Computational design of a nanobody against a CheY-like receiver from Phenylobacterium

Target, FOG: CheY-like receiver from Phenylobacterium (possibly one domain of the protein): MAAAARRVDPVRRILVVDDDEQLCELVTDILEDAGYEAHCIHNDRGAFSALSGVMAYAALVVDVNLGPGVTGFDVARFARQMRPTLPVLYVSGDSSEASFRAFGVPGSAFVEKPFPADELVRRLRLITGDNEA

Starting nanobody (VHH), numbered sequentially along the chain: EVQLVESGGGLVQPGGSLRLSCAASGSTEGVNFKAWYRQAPGKGRELVAGISRSGATLYADSVKGRFTISRDNAKNTLYLQMNSLRPEDTAVYYCAFFDFNPDTGKYLDYWGQGTLVTVSS

This is the structural model for those sequences.
């Protein structure tokens, strides 16, 4: 039996990866208020394991800075090997726009911290094609 | 319960090669991600290379093009081929397996005891 086929049904589930636990929970709250289901992961190995599992996420929201040696760009590239069209939204706490343009996966978007809740949701809807305008 | 045993470490000159092996025993059915980490003296553990159940791979920038992760699922074994070794690669290398439960959002990690790699003239 292919367990993967049974886990693809949740259309609006978002994986959120941020080593700042308070911000990760804030993002989760913002997304849930907008009608998404969100899962919060605080480190690189949890993110790699979650992305390697059978759960289908509608998008990845990932902090660029996840600690030494691994970035949100690495997480997104790994995810795209398994799901080539997975929507990705990067979050960064500094002026990282140049890094995003250099290393962001195709079709991804970027928001800079601090961000308004509606801007986070707007960017996510744009890259997922969930247009409620 | 998963038990992991690394082997293949040793002393090698710069530019040399080593192949590390990680033999797993116990049930690995839930394992989604397998990786090699390393810890140099006075530093924290860092990811070297990883491989998913589906075969997707990732590498630390410092080892790209020199190291290759692979596995033999029938033997329940993870490998790291290390070429063009440098003194900076000197570390204890750890095999790690990760099991993630998407319904609870929790994961379990299993670690070996490590194998020492020394790159020195």
């Amino acid at each position: 039996m292919a367990a993967a086929a049974r886990r693809v049904d949740p259309v609006r589930r978002i994986l959120v990866v941020d080593d700042d636990e308070q911000l990760c929970e804030l993002v989760t709250d913002i997304l849930e208020d907008a009608g998404y289901e969100a899962h919060c992961i605080h480190n690189d190995r949890g993110a790699f394991s979650a992305l390697s599992g059978v759960m289908a996420y509608a998008a990845l929201v990932v902090d660029v800075n996840l600690g030494p040696g691994v970035t949100g760009f690495d997480v997104a590239r790994f995810a795209r090997q398994m799901r080539p069209t997975l929507p990705v939204l990067y979050v960064s706490g500094d002026s990282s726009e140049a890094s995003f343009r250099a290393f962001g996966v195709p079709g991804s978007a970027f928001v800079e911290k601090p961000f308004p809740a509606d801007e986070l949701v707007r960017r996510l809807r744009l890259i997922t094609g969930d247009n409620e305008a | 319960e998963v038990q992991l045993v690394e082997s293949g470490g040793g002393l090698v000159q710069p530019g040399g090669s080593l192949r590390l092996s990680c033999a797993a025993s116990g049930s690995t059915e839930g394992v989604n991600f397998k990786a090699w980490y390393r810890q140099a003296p006075g530093k924290g553990r860092e990811l070297v290379a990883g491989i998913s159940r589906s075969g997707a791979t990732l590498y630390a920038d410092s080892v790209k093009g020199r190291f290759t992760i692979s596995r033999d699922n029938a033997k329940n074994t993870l490998y790291l081929q290390m070429n063009s070794l440098r003194p900076e690669d000197t570390a204890v290398y750890y095999c790690a397996f990760f099991d993630f439960n998407p319904d609870t959002g929790k994961y379990l990690d299993y670690w070996g005891q490590g194998t020492l790699v020394t790159v020195s003239s």

All structures and binding effects described here are computed predictions, not measurements.

1. Our model estimates that D109->E, in CDR3, boosts binding over the starting design. D109 only grazes target R45, whereas E109 packs against it and forms a salt bridge. The extra methylene probably gives the carboxylate the reach it needs. Elsewhere, binder Y107 trades its hydrogen bond to R45 for one to the backbone of target G46, and two like-charge pairings between the framework and the target disappear. This variant becomes the reference, the design on which further edits are made.

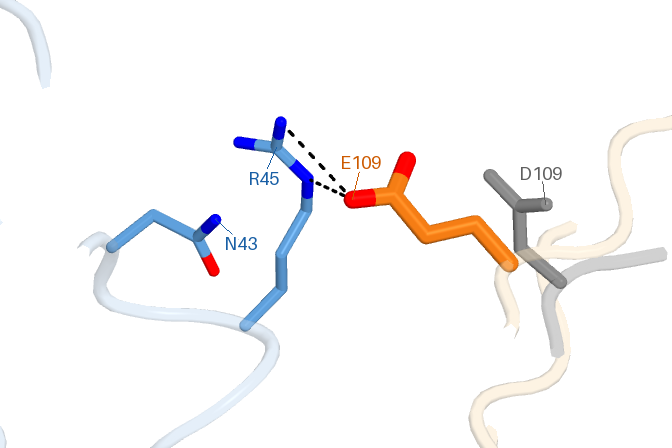
D109->E beside target N43 and R45, with the old side chain in gray, the new one in orange and target residues in blue. These views use one predicted model apiece and draw its polar contacts as dashes; the text goes by what most predictions agree on, which may be fewer bonds.

2. Carrying A56->V in CDR2, the binder is predicted to bind better than the reference. Both side chains rest on target Q81 and M82, and binder S52 now also packs against M82. With the partners of position 56 unchanged, the likely benefit is that valine's two additional carbons cover this helical surface more fully. V56 is carried forward.

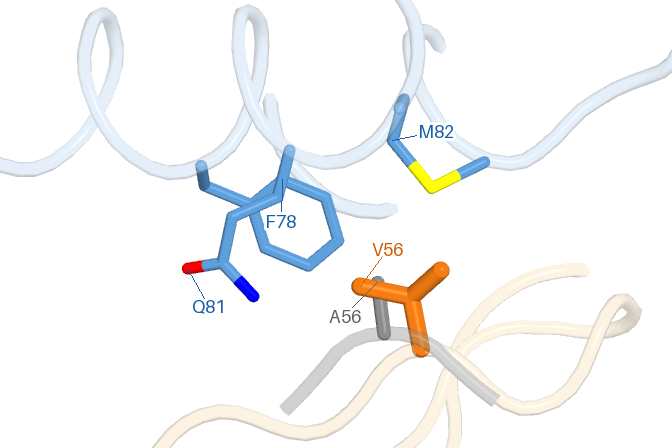
A56->V with target F78, Q81 and M82.

3. When Y107->L is introduced into CDR3 of the reference, predicted binding improves. Y107 lies on target G46 and hydrogen-bonds to its backbone and to target N43; L107 keeps only the packing. Glycine leaves the helix surface exposed, and a compact nonpolar side chain may fit it better. Binder Y37 also gains a hydrogen bond to target D44, and binder P102 a backbone hydrogen bond to target R13, although binder T57 loses one to target Q81. L107 joins the reference.

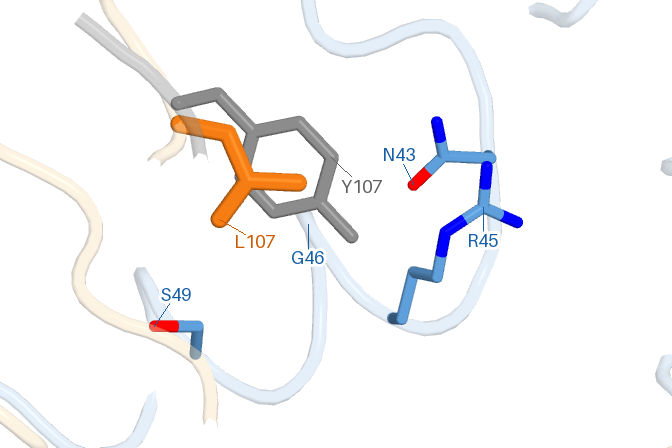
Y107->L with target N43, R45, G46 and S49.

4. Following F33->S in CDR1, the binder is expected to bind much more weakly. F33 packs against target F48, S49 and F78. Serine still touches the first two and hydrogen-bonds to S49, but does not reach F78, and binder L47 loses its contact with F48. One polar bond appears to be poor compensation for a ring that covers two target phenylalanines. F33 is retained.

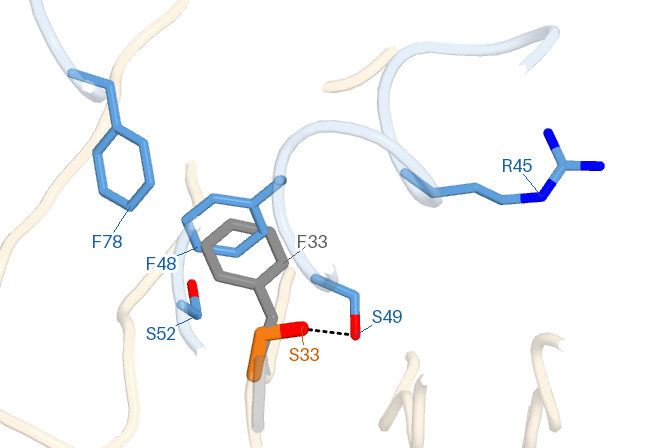
F33->S with target R45, F48, S49, S52 and F78.

5. Variant F33->T behaves in the model as a severely compromised binder. Threonine packs on target F48 and S49 and forms hydrogen bonds to the F48 backbone and to target S52. Like serine, it lacks the contact that F33 makes with target F78, which again suggests that this site values nonpolar bulk over hydrogen bonding. The reference is unchanged.

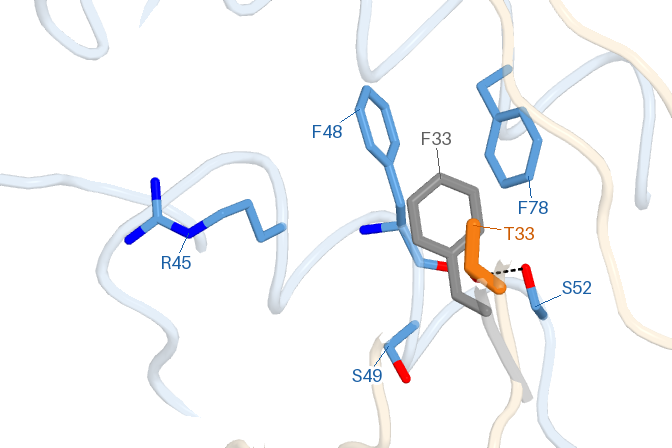
F33->T with target R45, F48, S49, S52 and F78.

6. The E109->D variant is dropped, as it is predicted to bind worse than the reference. This reversal of the first edit removes the salt bridge and packing with target R45, leaving only a glancing contact. Since both residues are acidic, the result supports the view that side-chain length matters as well as charge.

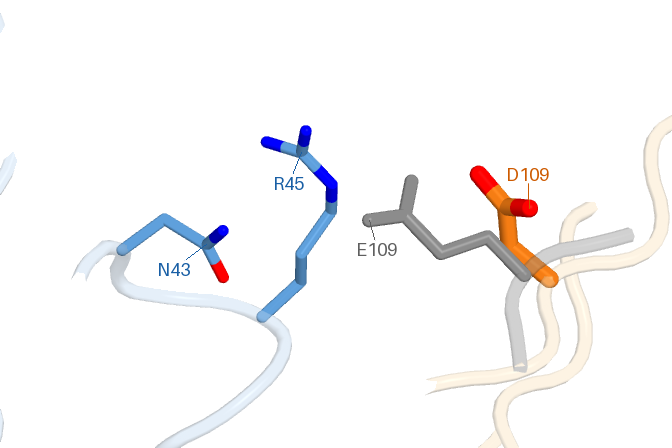
E109->D with target N43 and R45.

7. Our model estimates that V56->L in CDR2, together with F100->S in CDR3, greatly diminishes binding. L56 touches the same target residues that V56 does in the current reference: F78, Q81 and M82. S100, however, replaces the packing of F100 on target I41, S49 and A50, and its backbone hydrogen bond, with a single hydrogen bond to S49. Uncovering this largely nonpolar patch is the likelier cause, though the edits are not tested separately. Neither is kept.

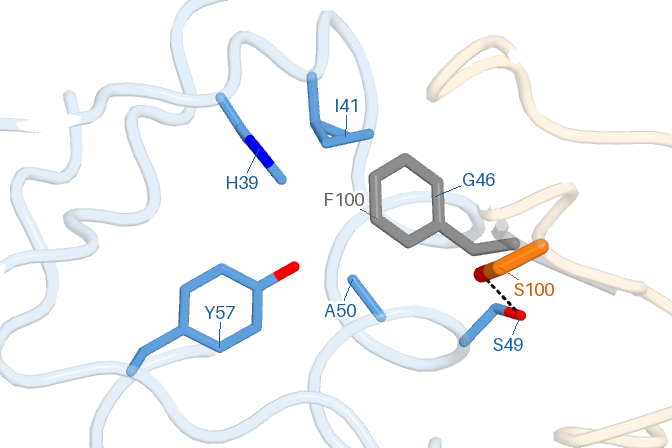
F100->S with target H39, I41, G46, S49, A50 and Y57.

8. Carrying F33->I and the CDR2 edit L58->I, the binder is impaired in predicted binding relative to the reference. I58 preserves the contacts of L58 with target F48 and F78, while I33 packs on target F48 and S49 but misses F78. The decline is smaller than with serine or threonine at position 33, consistent with a nonpolar side chain partly substituting for the ring, although I58 may also contribute. Both edits are discarded.

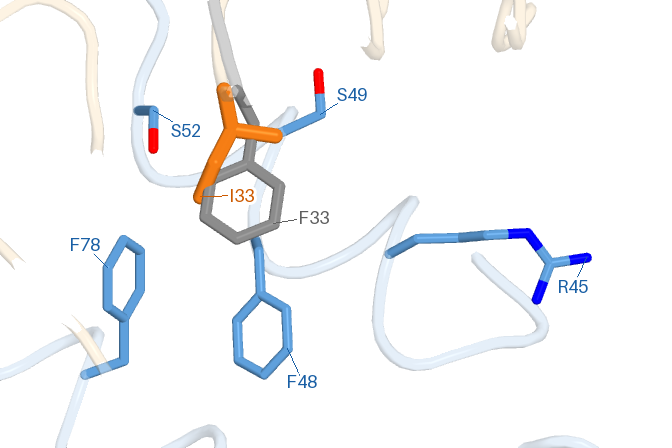
F33->I with target R45, F48, S49, S52 and F78.

9. When F98->Q is introduced into CDR3, computed binding declines. Both residues pack on target R45 and make a backbone hydrogen bond to target S49, so the contacts at this position do not explain the result. One possibility is that a flexible, polar side chain lies less well along the arginine's aliphatic stem. The reference keeps F98.

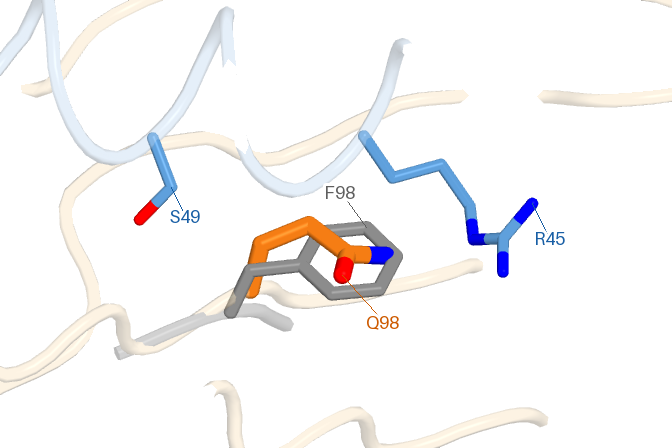
F98->Q with target R45 and S49.

10. Following L107->G, the binder is predicted to bind more weakly. L107 packs on target G46, whereas G107 makes no lasting contact with the target and may also loosen CDR3. Taken with variant 3, this suggests that the site favors a medium-sized nonpolar side chain over either tyrosine or no side chain at all. L107 stays.

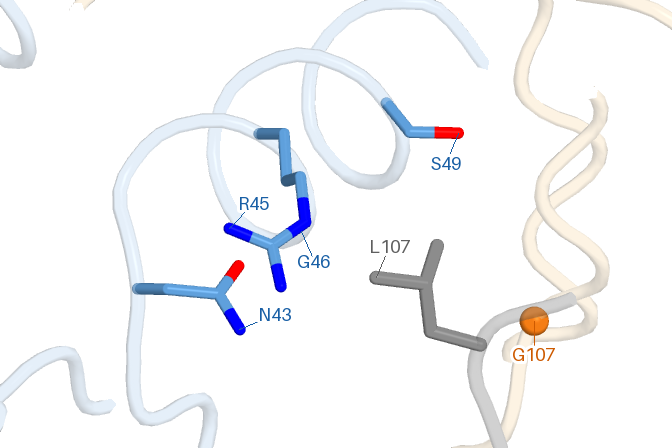
L107->G with target N43, R45, G46 and S49.

11. The variant combining D103->Y and E109->I, both in CDR3, behaves in the model as a far poorer binder. D103 only brushes target R13 and H39, and Y103 packs on target M55 instead. I109 cannot form the salt bridge that E109 makes with target R45 and scarcely contacts it, while binder Y37 loses its hydrogen bond to target D44. The missing salt bridge is a plausible cause, given variant 6, but the effect of Y103 alone is unknown. Neither edit is adopted.

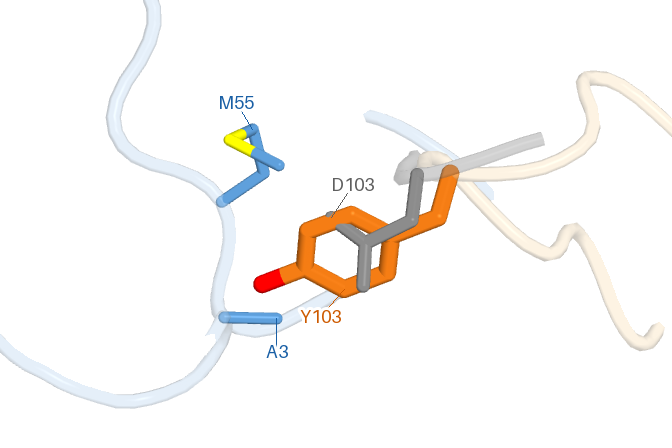
D103->Y with target A3 and M55.

12. The variant with F100->V and E109->R is set aside, with much weaker predicted binding. V100 keeps the backbone hydrogen bond to target S49 and packs on target G46, S49 and A50, but no longer reaches target I41. R109 replaces the salt bridge with a positive charge close to target R45. Binder N32, Y37 and F98 each lose a hydrogen bond to the target as well. Reduced packing and charge repulsion probably both contribute, in unknown proportion.

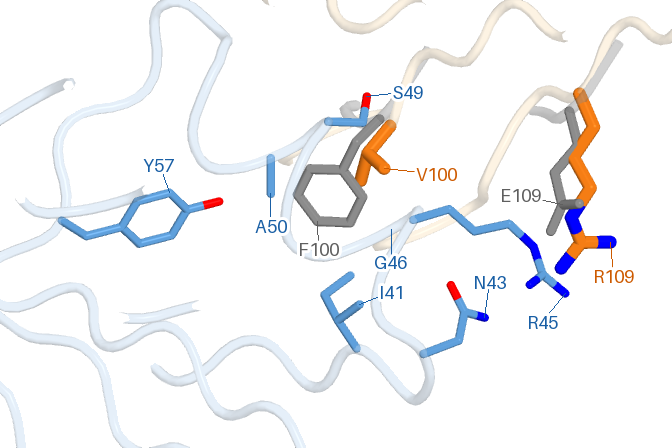
F100->V and E109->R with target I41, N43, R45, G46, S49, A50 and Y57.

13. Our model estimates that L58->M leaves binding about the same. Methionine packs on target F48 and F78 as leucine does, suggesting that either nonpolar side chain can serve here. The backbone hydrogen bond from binder P102 to target R13 disappears, as it does in several earlier variants, so that bond alone is unlikely to account for their declines. The reference keeps L58.

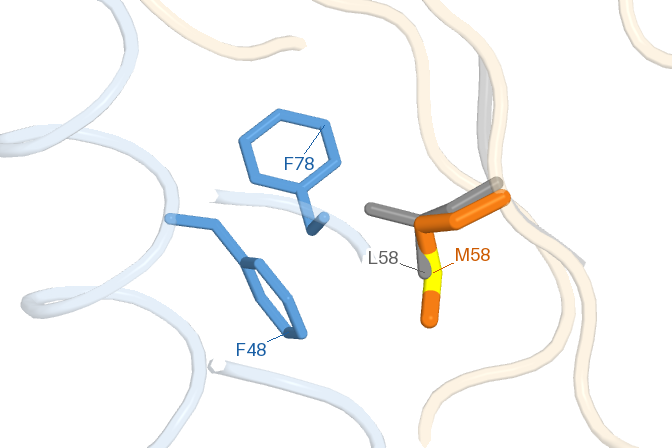
L58->M with target F48 and F78.

14. Carrying F98->P and G105->A, both in CDR3, the binder improves on the reference in predicted binding. P98 retains the packing of F98 on target R45 and its backbone hydrogen bond to target S49, and now also packs on S49. A105 rests against target H39, which G105 only grazes. Both edits restrict backbone motion and may help hold the loop in its bound shape, although neither can be credited alone. Binder N32 loses a hydrogen bond to S49, and the bond from binder P102 to target R13 is again absent. Both edits enter the reference.

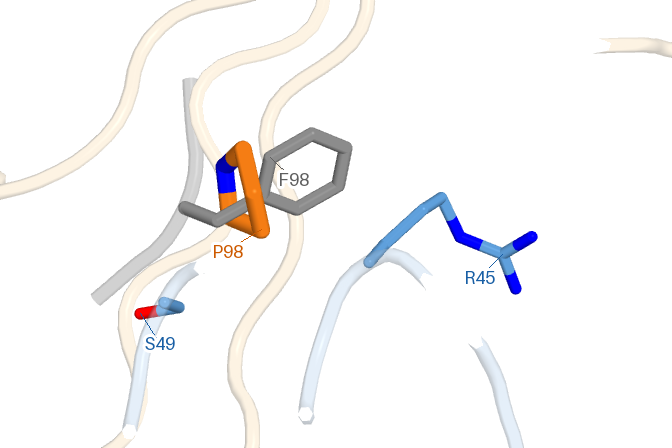
F98->P with target R45 and S49.

15. When D99->N and F100->E are introduced into CDR3, predicted binding declines. Position 99 makes only marginal contact with target S49 as either residue. E100 keeps the backbone hydrogen bond to S49 and still packs on target I41 and A50, but loses the packing that F100 has in this reference on target H39 and S49. Placing a carboxylate on a largely nonpolar patch probably carries a desolvation cost, though the two edits are not separated. Neither is kept.

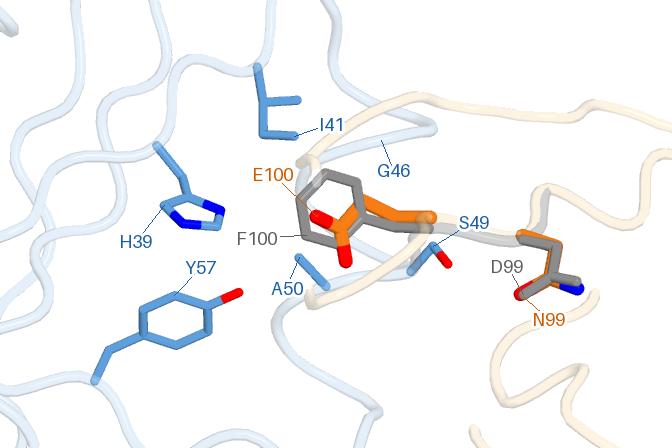
F100->E and D99->N with target H39, I41, G46, S49, A50 and Y57.

The best design overall is variant 14, which carries A56->V, F98->P, G105->A, Y107->L and E109 from the edit D109->E. It is predicted to bind far better than the starting nanobody, and its interface is modelled with confidence.

Final sequence: EVQLVESGGGLVQPGGSLRLSCAASGSTEGVNFKAWYRQAPGKGRELVAGISRSGVTLYADSVKGRFTISRDNAKNTLYLQMNSLRPEDTAVYYCAFPDFNPDTAKLLEYWGQGTLVTVSS

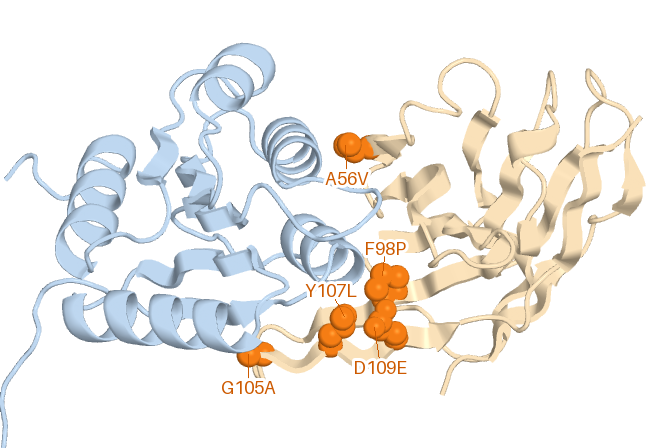
The final complex, with the target in pale blue, the binder in pale orange and the side chains that differ from the start as orange spheres.

Against this target, the predictions favor nonpolar coverage of two patches, together with one well-placed charge. On the first patch, target F48 and F78 are best served by a phenylalanine at binder position 33, supported by leucine or methionine at 58 and by framework L47. Adjacent target Q81 and M82 favor valine over alanine at binder position 56. The second patch, formed by target H39, I41, S49 and A50, appears to favor phenylalanine at binder position 100, although every replacement there is accompanied by another edit.

Target R45 favors a glutamate at binder position 109, long enough to form a salt bridge, and target G46 favors leucine at 107. Proline at 98 and alanine at 105 are favored as a pair. The predictions argue against small polar residues at 33, smaller or charged residues at 100, glutamine at 98, glycine at 107, and a shorter, neutral or positive side chain at 109. On these patches, additional hydrogen bonds are not expected to make up for lost nonpolar packing.